# Minibinder variants against a Bacillales ArsR/SmtB family regulator

The target was a metalloregulator ArsR/SmtB family transcription factor from Bacillales.

Target sequence: MSDIEQLSEVCKLLGDKMRLTILSLLKERELCVYELVELLQTSQPNVSQHMRKLKAGGLVKETKKSQWVFYSLNMEDKPFLNEFFQYLPSQKEKVDAISCKDLNCCD

Starting binder sequence: SIEDLALLVEMAAQYLLDKLSKGRVVENDAEADQDNDEYISIDSIRFIAEALSALVNAAASRMKPETVRELRRRISEIQRRAQ

In silico complex, binder last:
Amino acid sequence: MSDIEQLSEVCKLLGDKMRLTILSLLKERELCVYELVELLQTSQPNVSQHMRKLKAGGLVKETKKSQWVFYSLNMEDKPFLNEFFQYLPSQKEKVDAISCKDLNCCD
Amino acid sequence: SIEDLALLVEMAAQYLLDKLSKGRVVENDAEADQDNDEYISIDSIRFIAEALSALVNAAASRMKPETVRELRRRISEIQRRAQ
């Protein structure tokens, strides 16, 4: 994909409040789907739909740890996004209040 | 680079203006996410426009003044039309 086509696809992915919120949460640390559901106060199918779009667009990566799937930001091949992510709202307090141990998604 | 950041803001702003111009706007996110990227919620437009405004303001000293003015003009137009 050309740089302009890649940037265009990124703009479409960033054109959604839920997806921007997800990225702001993942900026703090990797999160499993159950943590995202709790933090976003929405359904698991809705979260999964957004994660599929973000993964397909290369903005997040998926890591399987034992029986759980964790998501993290994928910024290594998109350094132009570093400045954009610096300006996303901090979610540290919300993320620190939730742990995968409390949701039984980490072992 | 600052040029890539300005381009991202411009493209995102144009994307929102295009949705507004084509009437591809819905009242809530549930309607926008029915496996159809043609539509965007008004709440998403407002949220994204505010984020773009904050980004431009934070990076303004690194941009040419005319670039800052044009980006702010586009974002203000989006905000006005999303009221």

All structures and binding effects described here were predicted by computation, and none was measured.

## 1. L55→M

The first variant exchanged the branched leucine at position 55, in the binder's second helix, for a more flexible methionine. The starting design could not be placed reliably on the target, so L55 had no assignable partners.

Predicted binding was essentially unchanged, and the starting design remained the running best. The variant's placement was also uncertain. Both side chains are hydrophobic and similar in volume, which may be why the exchange mattered little.

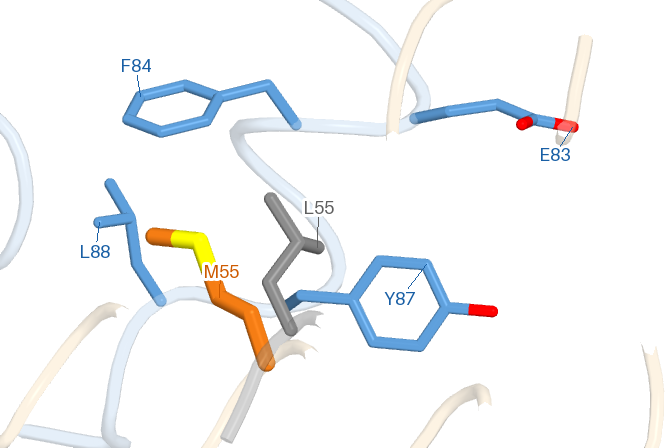
Binder L55→M with target E83, F84, Y87 and L88, showing the old side chain in gray, the new one in orange and target residues in blue. The close-ups each come from a single predicted structure, whose polar contacts are dashed; the text counts only contacts that most of the models share.

## 2. M11→Q

In the binder's first helix, M11 was replaced with glutamine, which has a similar length but ends in a polar amide. What the methionine touched in the starting design was unknown.

The variant had weaker predicted binding and was set aside. It gave no dependable model of the complex, so a preference for a nonpolar side chain here could be inferred only from the chemistry.

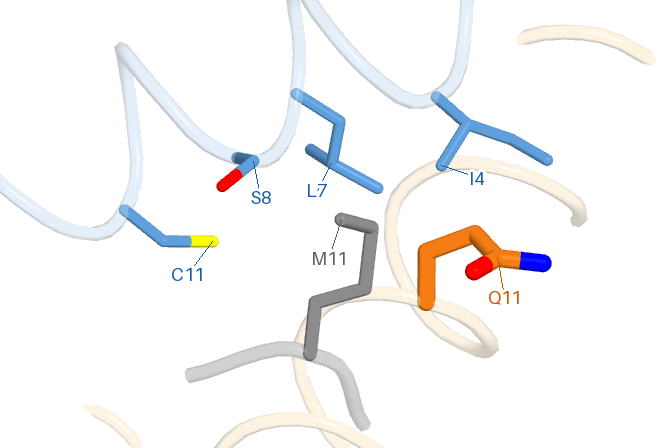
Binder M11→Q, shown with target I4, L7, S8 and C11.

## 3. L7→A

Binder L7, another first-helix residue with undetermined contacts, was shortened to alanine. This replacement suits a helix but leaves only a methyl group as the side chain.

Predicted binding weakened, and leucine was kept. No trustworthy arrangement of the two chains emerged. Lost hydrophobic surface was a plausible cause, although no contacts were available to support it.

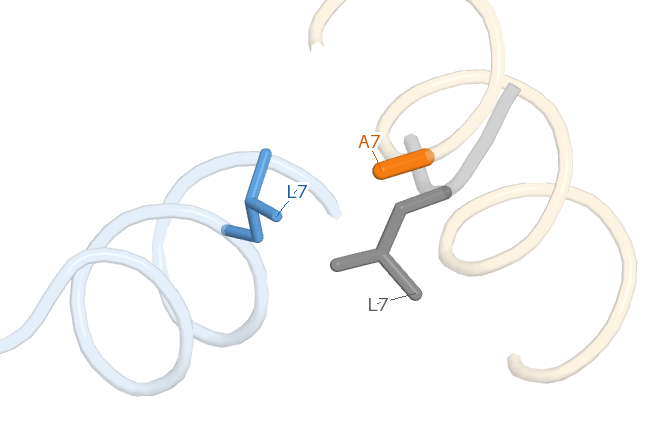
Binder L7→A beside the target's own L7.

## 4. L7→F

The same binder leucine, still without known partners, was changed to phenylalanine, a larger side chain with a rigid aromatic ring.

This variant was predicted to bind more weakly than the running best and was dropped. Its position on the target remained unresolved. With both a smaller and a larger nonpolar residue disfavored, the position seemed to depend on leucine's size and shape more than on hydrophobicity alone.

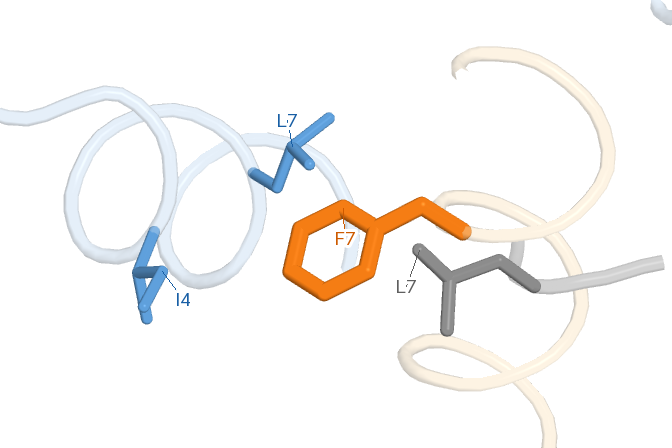
Binder L7→F with target residues I4 and L7.

## 5. I48→Q

Glutamine took the place of I48 in the binder's second helix, putting a polar group where a branched hydrocarbon had been. The isoleucine's neighbors on the target could not be identified.

The result was weaker predicted binding, so I48 stayed. The variant had no reliable bound structure either. Burying an amide without hydrogen-bond partners is costly, which offered one possible explanation.

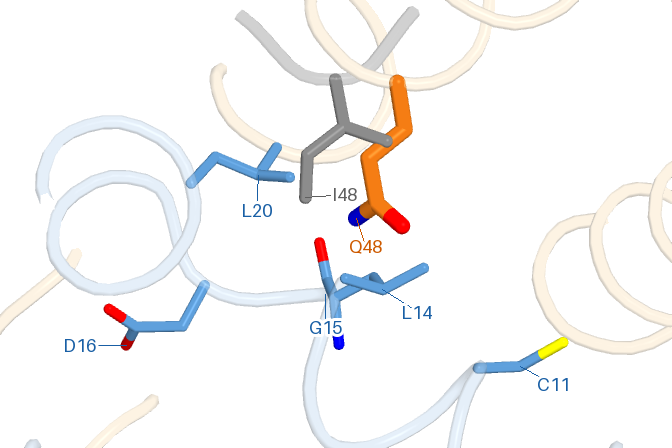
Binder I48→Q, drawn with target C11, L14, G15, D16 and L20.

## 6. F47→L

Binder F47, in the second helix, became leucine, which kept the position hydrophobic while removing its ring. The starting model did not establish what that ring touched.

Binding was predicted to be weaker, and the replacement was not carried forward. No contacts could be assigned to L47. The result suggested that phenylalanine's reach or flat face supplied something a smaller aliphatic group could not.

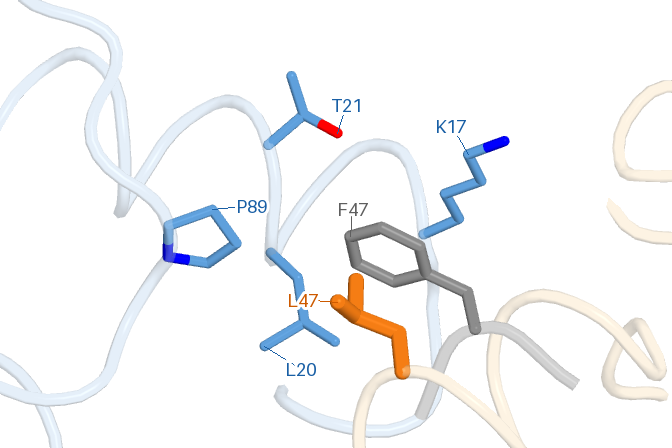
Binder F47→L with target K17, L20, T21 and P89.

## 7. F47→G

This variant removed the side chain of binder F47 altogether, again from the starting design, where its partners were undefined.

Predicted binding was weaker than for the running best, which kept its phenylalanine. The complex was too uncertain to reveal a cause. Glycine both gives up nonpolar surface and tends to destabilize helices, and either effect could have contributed.

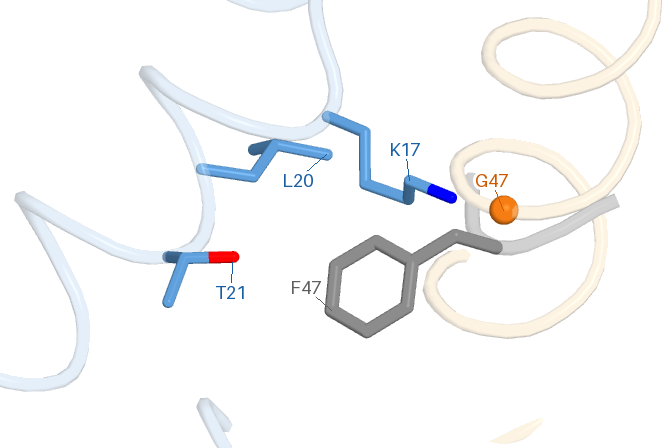
Binder F47→G alongside target K17, L20 and T21.

## 8. L55→W

Tryptophan, with its bulky indole ring, replaced binder L55 in the second helix. The leucine had no established target contacts for comparison.

There was no appreciable change in predicted binding, and the starting design remained the running best. The variant did take up a defined position, with W55 lying against target E83 and hydrogen bonding to it. The indole NH can donate to a carboxylate, but any benefit may have been offset by the cost of accommodating the ring.

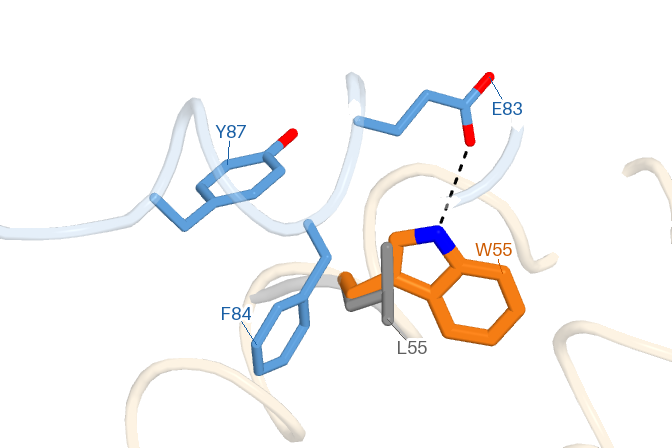
Binder L55→W with target E83, F84 and Y87, with the old binder overlaid on the new pose.

## 9. D33→T

In the binder's loop, the negatively charged D33 was replaced with neutral, branched threonine. Whether the aspartate reached the target could not be determined.

Predicted binding became weaker, so D33 was retained. The variant could not be positioned with confidence, and no contacts explained the loss. Aspartate often stabilizes turns, so an effect on loop shape was possible.

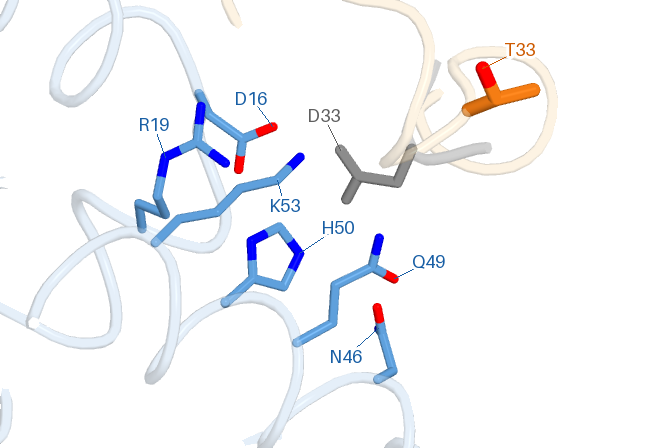
Binder D33→T with target D16, R19, N46, Q49, H50 and K53.

## 10. I2→K

Near the start of the binder's first helix, I2 was changed to lysine, introducing a positive charge. The isoleucine's relation to the target was unresolved.

Predicted binding stayed about level, and the replacement was not adopted. In the variant's model, K2 made no lasting contact with the target. A side chain left mostly in solvent would plausibly tolerate such a change in chemistry.

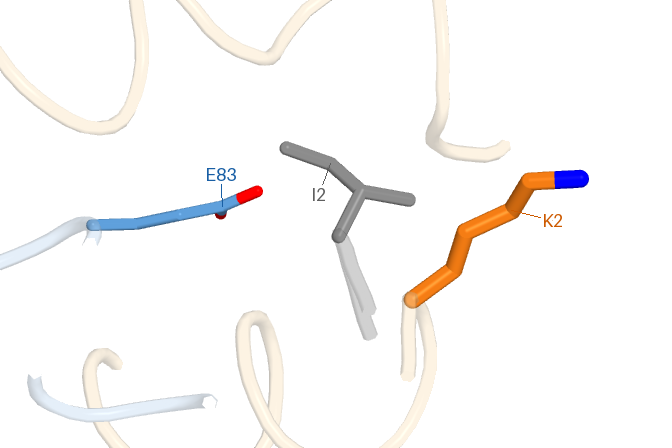
Binder I2→K, shown with target E83.

## 11. D4→M

Binder D4, in the first helix, was replaced with methionine, trading a short acidic side chain for a longer nonpolar one. No partners could be assigned to the aspartate.

Predicted binding was stronger, and this variant became the running best. The complex now had a defined arrangement, in which M4 rested against target L7 and F80. Methionine probably suited these hydrophobic residues because it could mold to them, whereas a carboxylate would have had to shed water with no compensating partner.

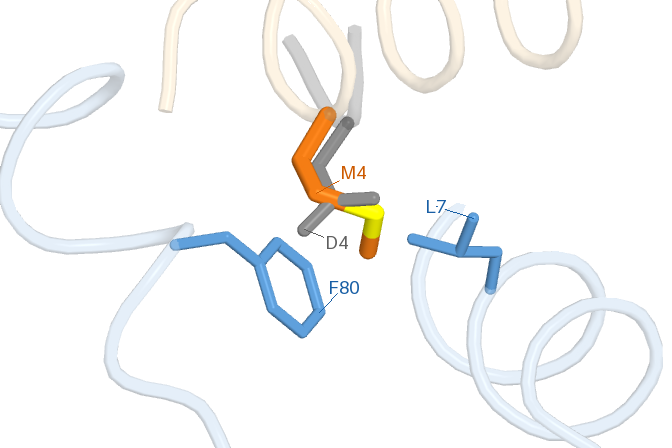
Binder D4→M with target L7 and F80.

## 12. A12→M

With M4 in place, A12 in the binder's first helix was lengthened to methionine. The alanine had only grazed target C11.

The variant showed much stronger predicted binding, making D4→M + A12→M the running best. M12 settled against target C11 and extended to L14 and F84. The likely reason was that the longer side chain filled a hydrophobic space that alanine's methyl group had left largely empty.

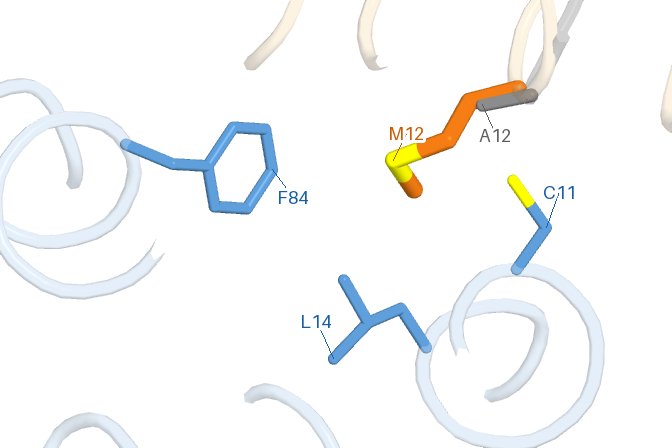
Binder A12→M with target C11, L14 and F84.

## 13. D35→E

Binder loop residue D35 formed a hydrogen bond with target Q49. Replacing it with glutamate kept the charge and added a methylene group.

Predicted binding was much the same, and the running best kept D35. E35 had no persistent partner on the target. Losing the bond to Q49 apparently cost little, as might be expected where water can substitute for a polar contact.

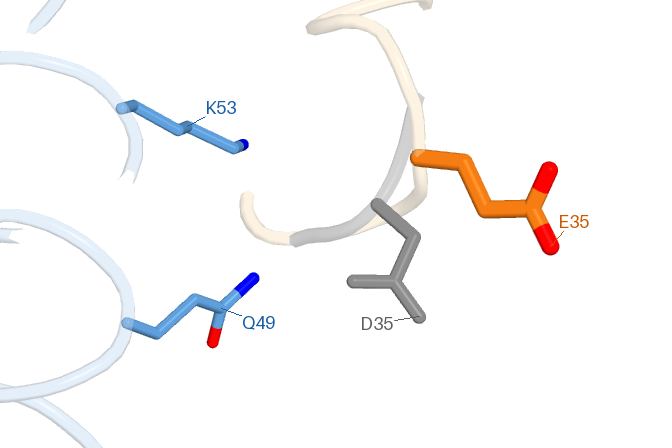
Binder D35→E, drawn with target Q49 and K53.

## 14. Q34→A

The adjacent binder loop residue, Q34, was trimmed to alanine. It had made a hydrogen bond to target N46 and a backbone hydrogen bond with target K53.

The replacement left predicted binding about where it was and was not kept. A34 lost the bond to N46, but it sat against target Q49 and H50 and preserved the backbone bond with K53. The loop's close approach may therefore have mattered more than the glutamine's amide.

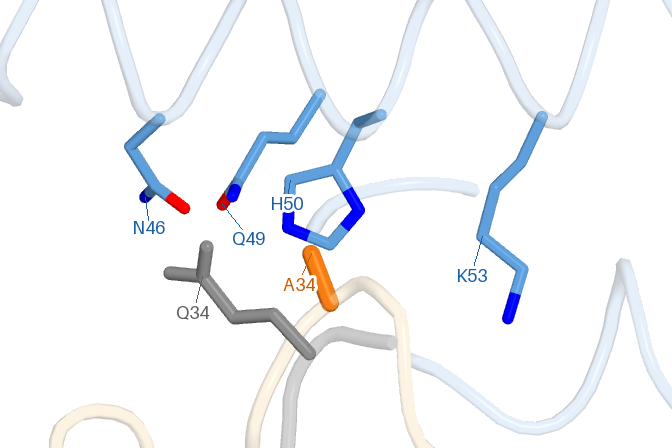
Binder Q34→A with target N46, Q49, H50 and K53.

## 15. F47→G

Glycine was tried at binder position 47 in the design carrying D4→M + A12→M. Here the second-helix phenylalanine lay against target K17 and L20.

Weaker predicted binding followed, and F47 stayed. G47 made no sustained contact with the target. Elsewhere, binder I48 shifted from target L20 to D16, and binder L5 and A59 reached target Y87. These additions apparently did not make up for losing a ring that could cover L20 and the hydrocarbon part of K17. A less stable helix may also have contributed.

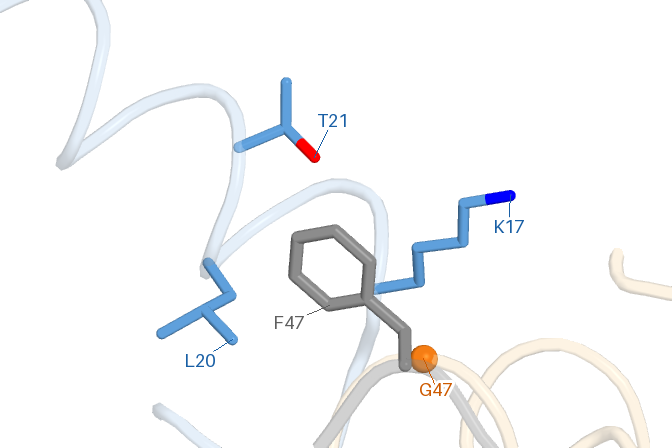
Binder F47→G, shown with target K17, L20 and T21.

## 16. M12→L

Binder M12, which touched target C11, L14 and F84 from the first helix, was exchanged for leucine.

Predicted binding was comparable to that of the running best, so methionine remained. L12 still met target C11 and L14 but no longer reached F84. Taken with the alanine comparison, this suggested that the main requirement was enough hydrophobic bulk near C11 and L14, with the extra reach to F84 being dispensable.

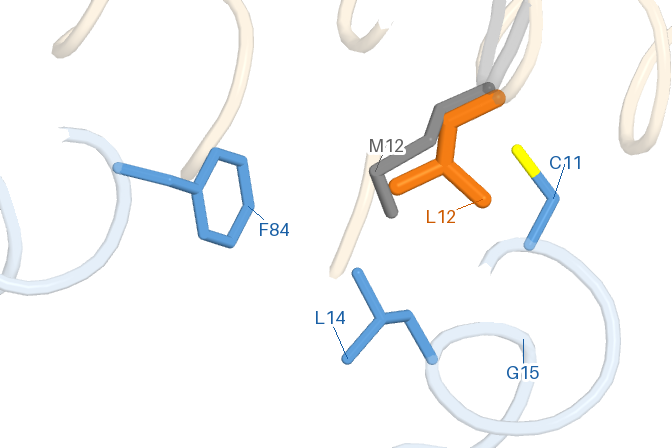
Binder M12→L with target C11, L14, G15 and F84.

## 17. M11→I

In the running best, binder M11 lay along target L7 and S8. It was replaced with isoleucine, which is also hydrophobic but is shorter and branches next to the backbone.

The model predicted weaker binding, and the variant was discarded. I11 touched target L7 and C11 but left S8. Binder Y15 gained contact with target C11, while binder L52 lost contact with target F84. Since glutamine had also been disfavored, this first-helix position probably needed a side chain that was both extended and nonpolar.

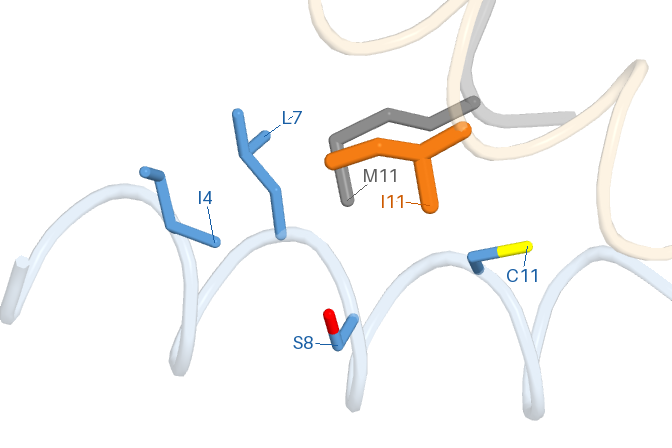
Binder M11→I alongside target I4, L7, S8 and C11.

## 18. L55→V

Binder L55 leaned on target F84 and Y87 from the second helix of the running best. This variant substituted valine, which is one carbon smaller.

Predicted binding grew stronger, and the replacement joined the running best. V55 kept both aromatic partners and also touched target L88. Binder L5 moved from target E83 to Y87, binder V9 met target F84, and binder I48 met target D16.

The compact side chain may have let both helices seat more closely. That would fit the lack of benefit from the larger methionine and tryptophan, although those were tried in the starting design.

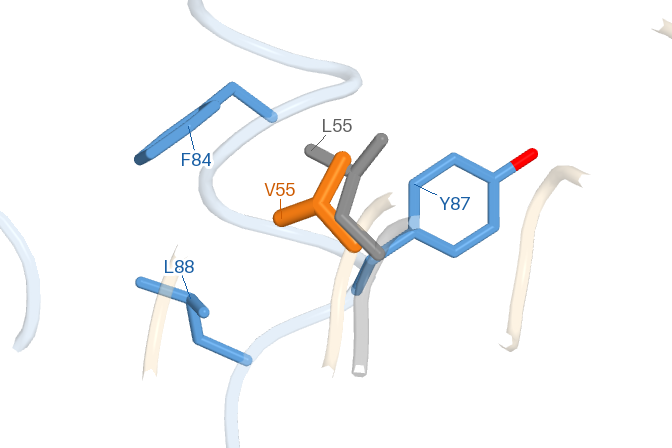
Binder L55→V with target F84, Y87 and L88.

## 19. D35→T

Binder D35, still hydrogen bonded to target Q49, was replaced with threonine, removing a negative charge from the loop.

Predicted binding was neither clearly stronger nor clearly weaker, and the running best stood. T35 did not engage the target consistently, and the surrounding contacts rearranged. Binder Q34 lost its interactions with target N46, Q49 and K53, while binder D33 gained a hydrogen bond to target H50. Binder D33 and D37 also came near the similarly charged target D16. The loop seemed able to adopt different arrangements of roughly equal merit.

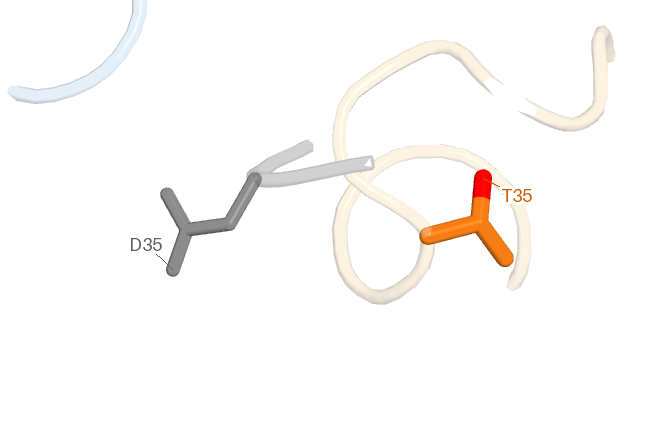
Binder D35→T, with the old binder overlaid on the new pose.

## The best design and what the target favors

The best design overall carried D4→M + A12→M + L55→V. Its predicted binding was much stronger than that of the starting design, and its interface was modelled with confidence.

Final binder sequence: SIEMLALLVEMMAQYLLDKLSKGRVVENDAEADQDNDEYISIDSIRFIAEALSAVVNAAASRMKPETVRELRRRISEIQRRAQ

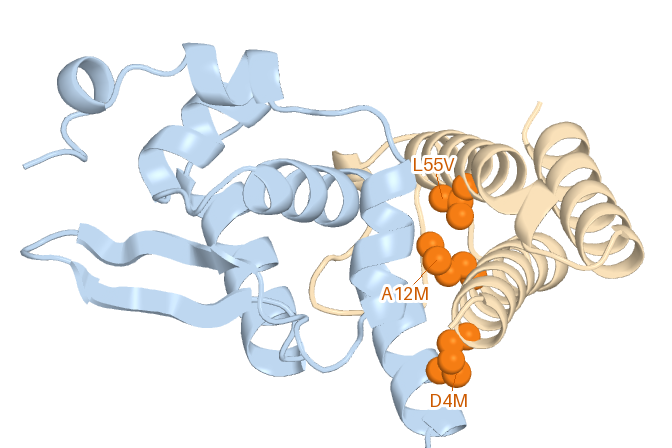
The whole final complex, with the target in pale blue, the binder in pale orange and the side chains that differ from the start as orange spheres.

The predictions favored a binder whose first helix presented a hydrophobic face to target L7, C11, L14, F80 and F84. Methionine was preferred to aspartate at binder position 4. The largest gain came from filling position 12, where methionine far outperformed alanine and leucine served about as well as methionine. Shape also counted: position 7 favored leucine over alanine or phenylalanine, and position 11 favored methionine over glutamine or isoleucine. Binder L5, L8 and V9 added to this face but were not varied.

On the binder's second helix, the predictions favored an aromatic F47 against target K17 and L20, a nonpolar I48 beside target G15 and D16, and a compact V55 against target F84, Y87 and L88. Binder L52, A58 and A59 also lined that aromatic patch. Salt bridges joined binder R62 to target E83 and binder loop residue D37 to target K53, though their contributions were not isolated.

In the binder's loop, positions 34 and 35 tolerated the replacements tried, even when hydrogen bonds were lost, while position 33 favored aspartate over threonine for unclear reasons. Overall, the predictions favored nonpolar side chains sized to each site on the contacting helices. They argued against polar residues at binder positions 4, 11 and 48, undersized ones at 7 and 12, and removal of the ring at 47.